Side-chain substitutions in a nanobody against a GAD-like domain-containing protein

The target was a GAD-like domain-containing protein from Deinococcus, or possibly one domain of it: MSRLDEAIEMFREDFKPAKPFKSISEQGLNCLPEEWQAFFREVGIASRKDGFIWTVDPSDYTWLLELFDLDMTPVARNSFADFYMIDKTGTLYSFLPQYRQMDRASSNAILSIAALGTKSTTDDPETLKRHKIEMKAGHRTAYDTCYCLRPIIPLGGSEEESELYVGDVKAYLELIAQATS

The starting binder was this nanobody, numbered sequentially along its chain: QVQLVESGGGVVQPGRSLRLSCAASGSVSSIRVMGWYRQAPGKQRELVASIIVTSGITNYADSVKGRFTISRDNSKNTMYLQMNSLKPEDTAVYYCYANVSGPIKPGVPYNEKYWGQGTQVTVSS

Here is the predicted structure of the unmutated complex.
Amino acid sequence: MSRLDEAIEMFREDFKPAKPFKSISEQGLNCLPEEWQAFFREVGIASRKDGFIWTVDPSDYTWLLELFDLDMTPVARNSFADFYMIDKTGTLYSFLPQYRQMDRASSNAILSIAALGTKSTTDDPETLKRHKIEMKAGHRTAYDTCYCLRPIIPLGGSEEESELYVGDVKAYLELIAQATS
Amino acid sequence: QVQLVESGGGVVQPGRSLRLSCAASGSVSSIRVMGWYRQAPGKQRELVASIIVTSGITNYADSVKGRFTISRDNSKNTMYLQMNSLKPEDTAVYYCYANVSGPIKPGVPYNEKYWGQGTQVTVSS
């Protein structure tokens, strides 16, 4: 089994036999380096932990790149609209729009695919805790929705004190971009 | 660099009004959000009101909603806080605040925040 196949298998173990939401589009594949194309052909567009992490079709998120003037490709997000982006080499970065913060998460395409499948990369304990609280309260998110803070952090909100509501991810990030970009 | 200068503080009786001003100068075209925070003795600094400078979308603390109005005069780069129906619990130093956008660089979070010197508001009989 190749190192790429092993990295993909790590990720697939956490996507238990729930139906994938959809296959990645041809346009989405064309945004990706070869290793990430192989990943998306195997994994598709799906979620884990009841929508805590979504893989995303890059063609569905061209507006994100315009809003924040980014030259990277989104490959995943969490239920709070934090993103995992890749550069042209397939190296993974985290992007936190509310904080206007981008950090490198791994060092090449294969290691980045493996990293996306690990809890230490995707499962910040406090963020996962808040997700589980909302799930227990019956507040569900989907591919195009997220837990939104009201007020948003750039307007003086905080993760501790802001109200959470389920909202459209694009509309939420449009508001954040008005306050940060 | 952005400089913020508050004015308009003072001593007033309960039920009266005050208007605070915050004049911004320097690199003002980079300002995205302006707002007011206040700090009473022995308490943490808290948000009062904020505004997105381009769209005019506002946010207010629950304790001031309906009594305070934040606004901005874009031609003068000046933000205002109209404080009506003042209460003794509004007594605090009020700080003007601005958040400035910068480039997104991996590993270097950009978070330039600018604060004014503060203006005292005292509401007492």

All structures and outcomes were computed predictions, untested by experiment.

Arg32Gln with Asn99Ser in the binder weakened predicted binding. Gln32 still lay against target Ala179, Thr180 and Ser181 but lacked the arginine's hydrogen bond to the Ser181 backbone, a possible cause. Binder position 99 lost only a glancing contact with target Ala179.

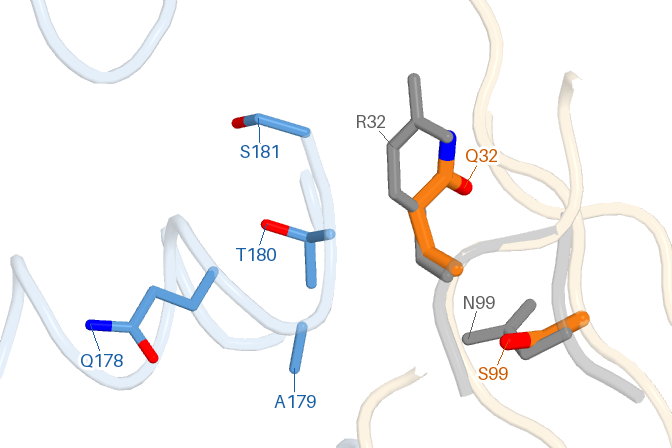
Arg32Gln and Asn99Ser near target Gln178 to Ser181, with old side chains gray, new ones orange and target residues blue. The close-ups each come from a single predicted structure, whose polar contacts are dashed; some don't hold up in repeat predictions, and the text doesn't count them.

Arg32Gln with Ser55Asp pushed predicted binding sharply downward from the starting design. No reliable pose emerged, so the new contacts were unknown. Binder Ser55 had hydrogen-bonded to target Gln178, and a charged aspartate may have suited that site poorly.

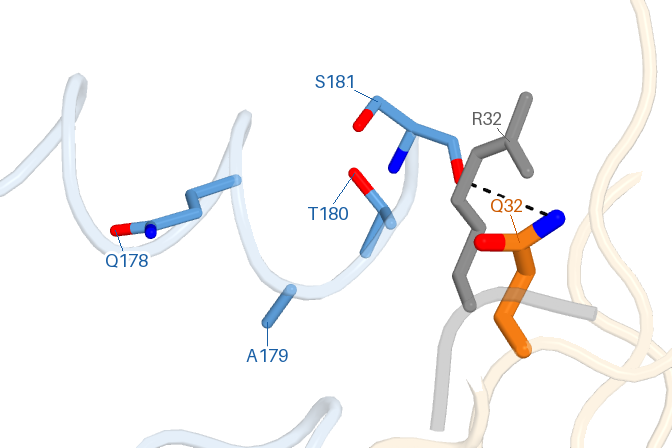
Arg32Gln with target Gln178 to Ser181.

With Ile52Leu and Val53Leu in CDR2, the binder was expected to bind much less tightly. Leu52 kept target Gln178 and Ala179 but lost Leu155, and binder Ser55 lost its hydrogen bond. Position 53 made no lasting contact either way, suggesting that isoleucine's shape mattered at 52.

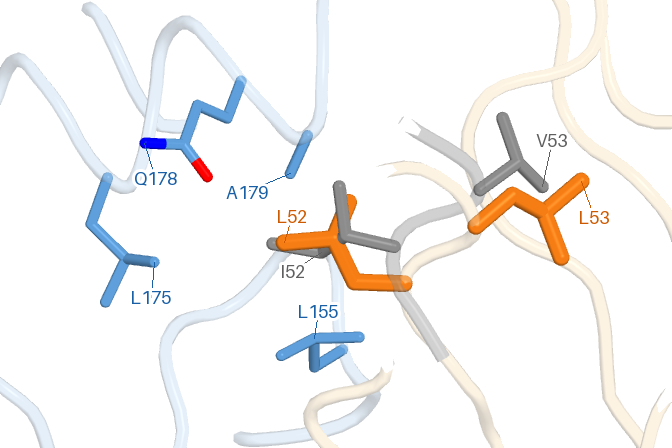
Ile52Leu and Val53Leu with target Leu155, Leu175, Gln178 and Ala179.

Ser55Thr and Gly107Leu were expected to leave affinity about intact, and the starting design remained the running best. Thr55 rested against target Gln178 instead of hydrogen-bonding to it, while the backbone bond from binder position 107 moved from target Met102 to Asp103. Binder Pro106 lost its packing, perhaps offset by a new bond from binder Asn99 to the target Pro154 backbone.

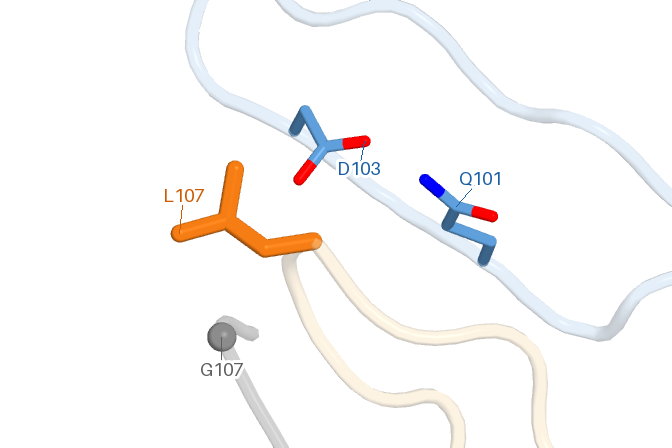
Gly107Leu with target Gln101 and Asp103, the old binder overlaid on the new pose.

Edited by Gly107Gln and Tyr110Gly in CDR3, the binder was predicted to bind more strongly and became the running best. Gln107 preserved the backbone bond with target Met102. Whereas Tyr110 had only grazed target Tyr99 and Arg100, the Gly110 backbone bonded to Arg100, and binder Asn111 bonded to the Tyr99 backbone. Removing the ring may have let the loop settle closer.

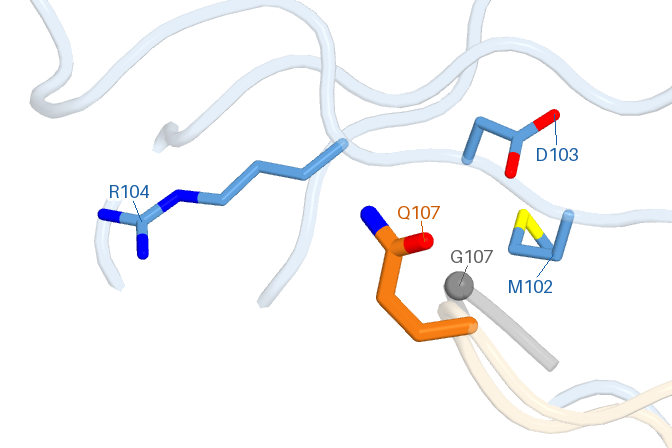
Gly107Gln with target Met102, Asp103 and Arg104.

Arg32Leu, Ile52Pro and Ile57Leu greatly weakened predicted binding, and the pose changed. Leu32 lost the arginine's hold on target Ala179 to Ser181, Pro52 only skimmed the surface where isoleucine had packed, and position 57 remained marginal. The losses at 32 and 52 probably both contributed.

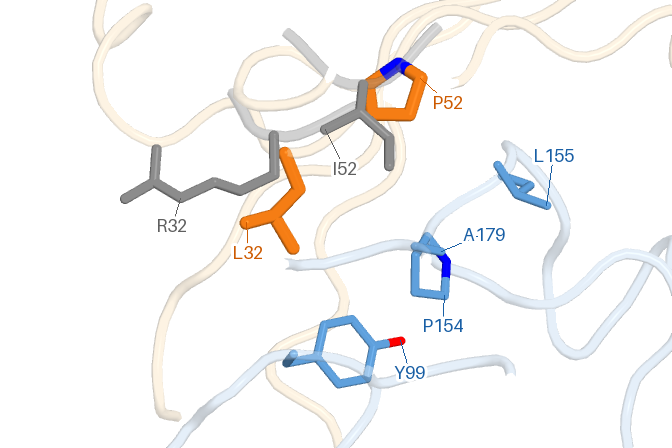
Ile52Pro and Arg32Leu with target Tyr99, Pro154, Leu155 and Ala179, the old binder overlaid on the new pose.

Asn99Phe, Ser101Ala and Asn111Gly pushed predicted binding upward and were carried forward. In a shifted pose, binder Phe99 met target Tyr99, Pro154 and Thr180, plausibly burying nonpolar surface that asparagine had left unused. Ala101 stayed against target Arg100 but lost serine's bond to Thr180, while Gly111 paired backbone to backbone with target Tyr99. Binder Tyr37 gained a bond to the target Leu155 backbone, although binder Arg32 now lay near the like charge of Arg100.

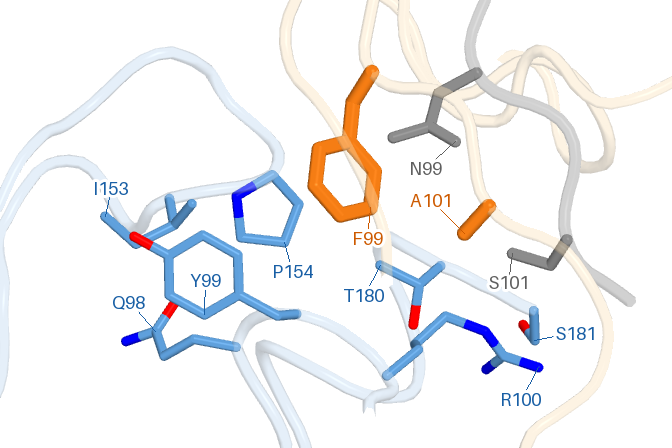
Asn99Phe and Ser101Ala with target residues including Tyr99, Arg100, Pro154 and Thr180.

With Arg32Lys and Gly111Glu, the variant was expected to bind far less tightly than the running best. Lys32 lost arginine's hydrogen bond to the target Thr180 backbone, and Glu111 touched target Tyr99 without glycine's backbone pairing. Binder Tyr37 and Thr54 also lost hydrogen bonds, and new contacts at target Leu155 and Gly156 apparently did not compensate.

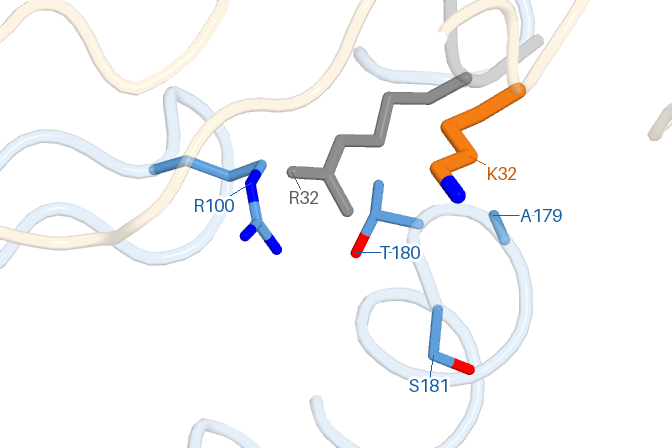
Arg32Lys with target Arg100 and Ala179 to Ser181.

Thr54Asn and Gly111Met were expected to lower affinity. Asn54 gave up threonine's bond to the target Ser181 backbone, and Met111 lay against target Arg100 and Thr180 instead of pairing with Tyr99. The added packing seemed a poor exchange for those bonds.

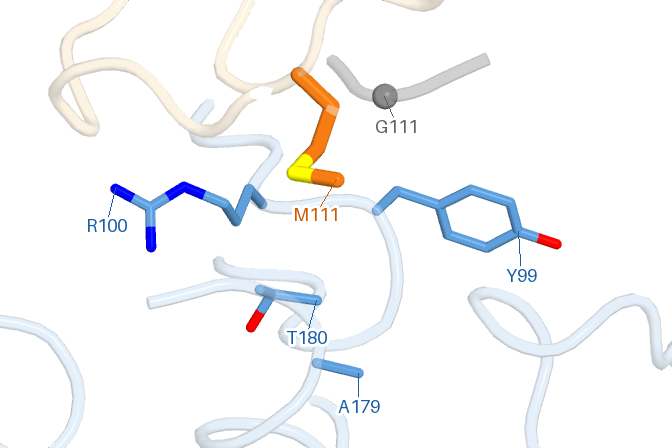
Gly111Met with target Tyr99, Arg100, Ala179 and Thr180.

Given Ile57Leu, Gln107Gly and Gly110Tyr, the binder was predicted to bind much less strongly. Leu57 gained packing with target Leu155 and Leu175, Tyr110 engaged target Arg100, and position 107 still only brushed target Met102. These local contacts did not explain the decline, though the pose shifted and binder Val33 left target Pro154.

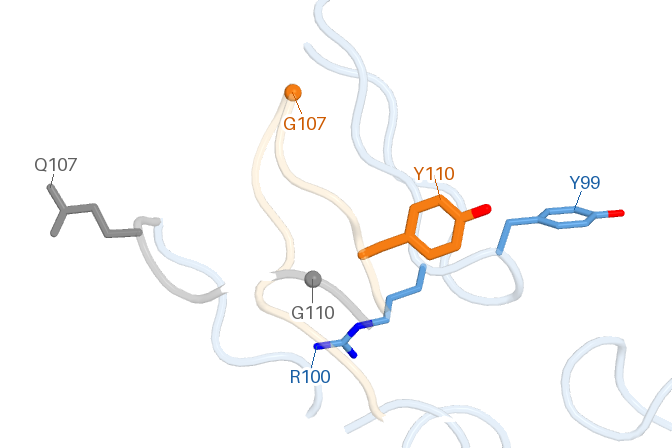
Gly110Tyr and Gln107Gly with target Tyr99 and Arg100, the old binder overlaid on the new pose.

Asn59Ile with Gly111Glu severely weakened modelled binding. Ile59 made a new contact with target Leu155, but Glu111 lost the backbone pairing with target Tyr99. Binder Phe99 also parted from that tyrosine, and binder Pro106 from target Tyr93, suggesting a disturbance along CDR3.

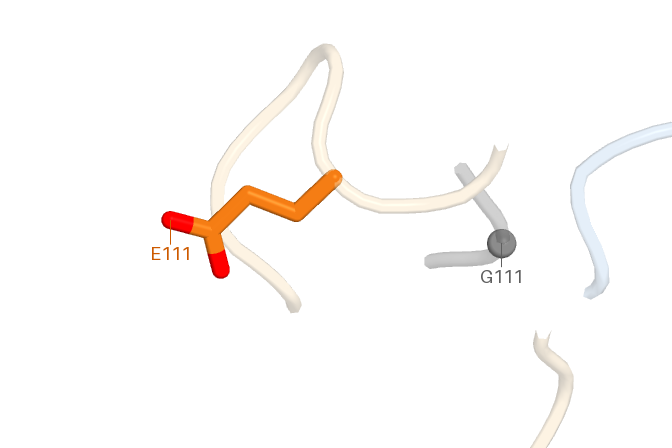
Gly111Glu, the old binder overlaid on the new pose, with no target residue near enough to draw.

Ala101His and Gly111Leu drove predicted binding steeply downward. The variant could not be placed with confidence. Both substitutions enlarged small residues lying against target Tyr99 or Arg100, so crowding was a plausible cause.

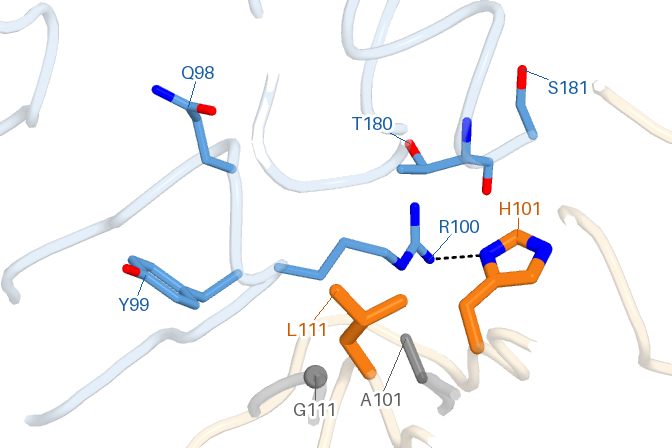
Gly111Leu and Ala101His with target Gln98 to Arg100, Thr180 and Ser181.

With Arg32Lys, Phe99Asn and Gly110Tyr, the binder was expected to bind far less tightly. The pose shifted, and Asn99 retained none of phenylalanine's packing. Lys32 touched target Ala179 and Ser181 without bonding to Thr180, and Tyr110 settled against target Tyr99, apparently too little to repair the loss.

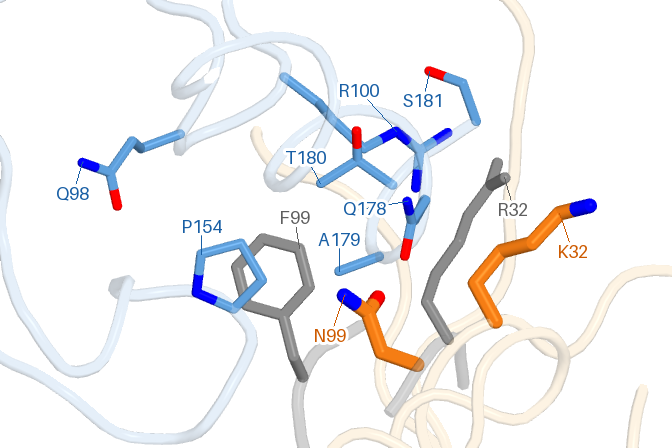
Arg32Lys and Phe99Asn with target residues including Arg100, Pro154 and Gln178 to Ser181.

Phe99Asn and Gly110Tyr alone were expected to lower affinity. The pose again shifted, with Asn99 merely grazing target Ala179 and Tyr110 lying against target Tyr99 and Arg100. The decline was smaller than in the preceding variant, which differed only by Arg32Lys, implying that positive charge alone could not replace arginine.

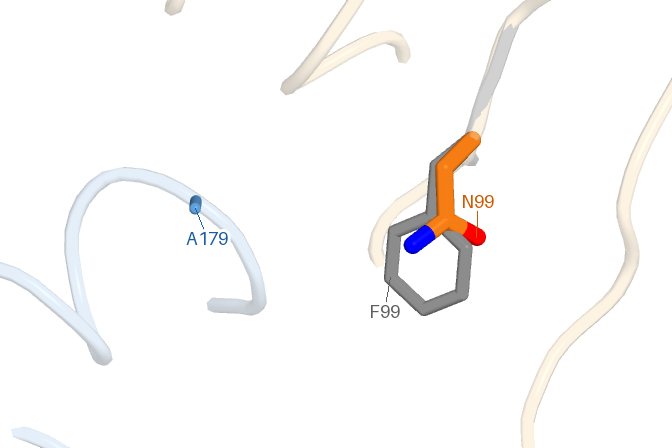
Phe99Asn with target Ala179, the old binder overlaid on the new pose.

Edited by Tyr97Ser and Gly102Ser, the binder was predicted to bind less strongly. Binder Tyr97 had covered target Pro154 to Gly156 and hydrogen-bonded to that loop's backbone, whereas Ser97 made no lasting contact in the shifted pose. This probably outweighed the new backbone bond from binder Ser102 to target Arg100.

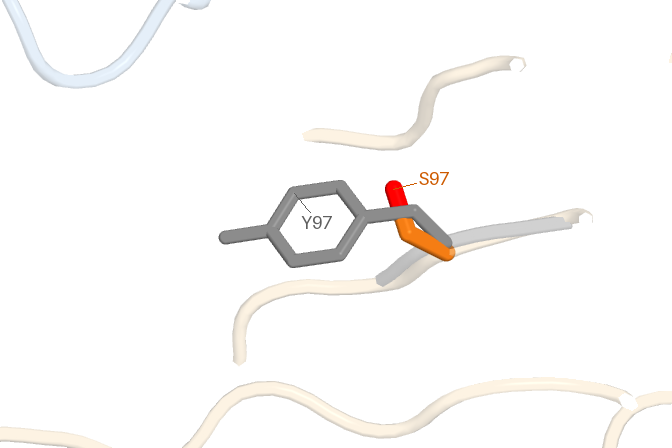
Tyr97Ser, the old binder overlaid on the new pose, with no target residue near enough to draw.

Thr54Ser with Tyr97Phe improved predicted binding, and both were kept. Ser54 retained the bond to the target Ser181 backbone and also bonded to its side chain. Phe97 lost tyrosine's hydrogen bonds but stayed against target Leu155 and Gly156, while binder Lys113 and Trp115 gained contact with Gly156. The ring therefore seemed more important than its hydroxyl, although neither substitution was tried alone.

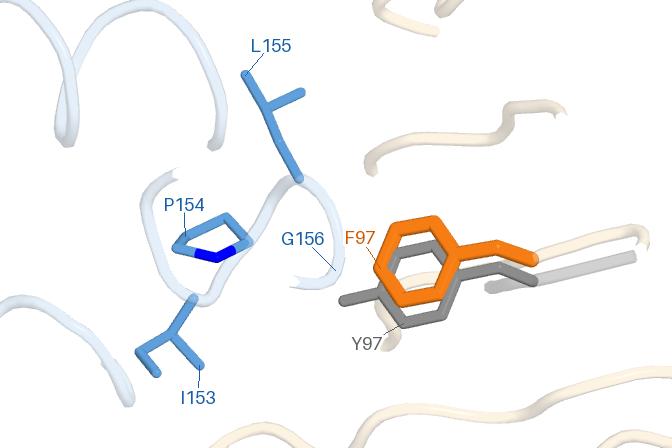
Tyr97Phe with target Ile153 to Gly156.

This variant was the overall best and was predicted to bind far better than the start. It carried Thr54Ser, Tyr97Phe, Asn99Phe, Ser101Ala, Gly107Gln, Tyr110Gly and Asn111Gly: QVQLVESGGGVVQPGRSLRLSCAASGSVSSIRVMGWYRQAPGKQRELVASIIVSSGITNYADSVKGRFTISRDNSKNTMYLQMNSLKPEDTAVYYCFAFVAGPIKPQVPGGEKYWGQGTQVTVSS

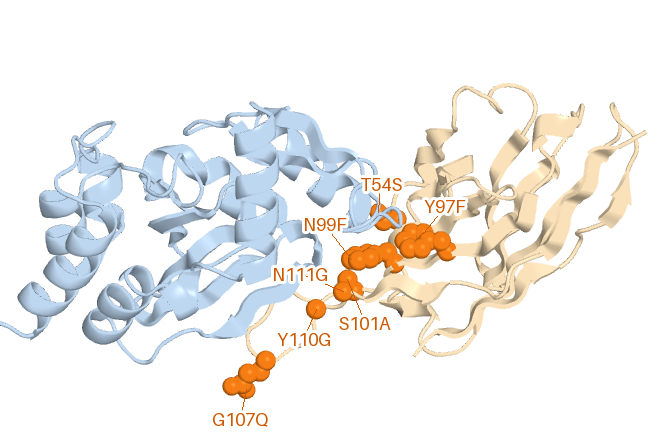
The final complex, with the target pale blue, the binder pale orange and side chains differing from the start as orange spheres.

Overall, the predictions favored a binder combining nonpolar packing with hydrogen bonds to the target's backbone. Binder Phe97, Tyr37, Lys113 and Trp115 covered the target loop around Gly156, and Phe99 bridged target Tyr99, Pro154 and Thr180. Binder Ile104, never varied, lay among target Phe68, Leu70, Phe95, Arg100 and Met102, with binder Pro106 alongside. At the target's C-terminal end, the preferred binder residues were arginine at 32, isoleucine at 52 and a small hydroxyl side chain at 54.

Beside target Tyr99 and Arg100, the predictions favored small binder residues: alanine at 101 and glycine at 110 and 111. They disfavored enlarging these, replacing Arg32 or Ile52, and removing the rings at 97 or 99, although these preferences were inferred from substitutions made in combination.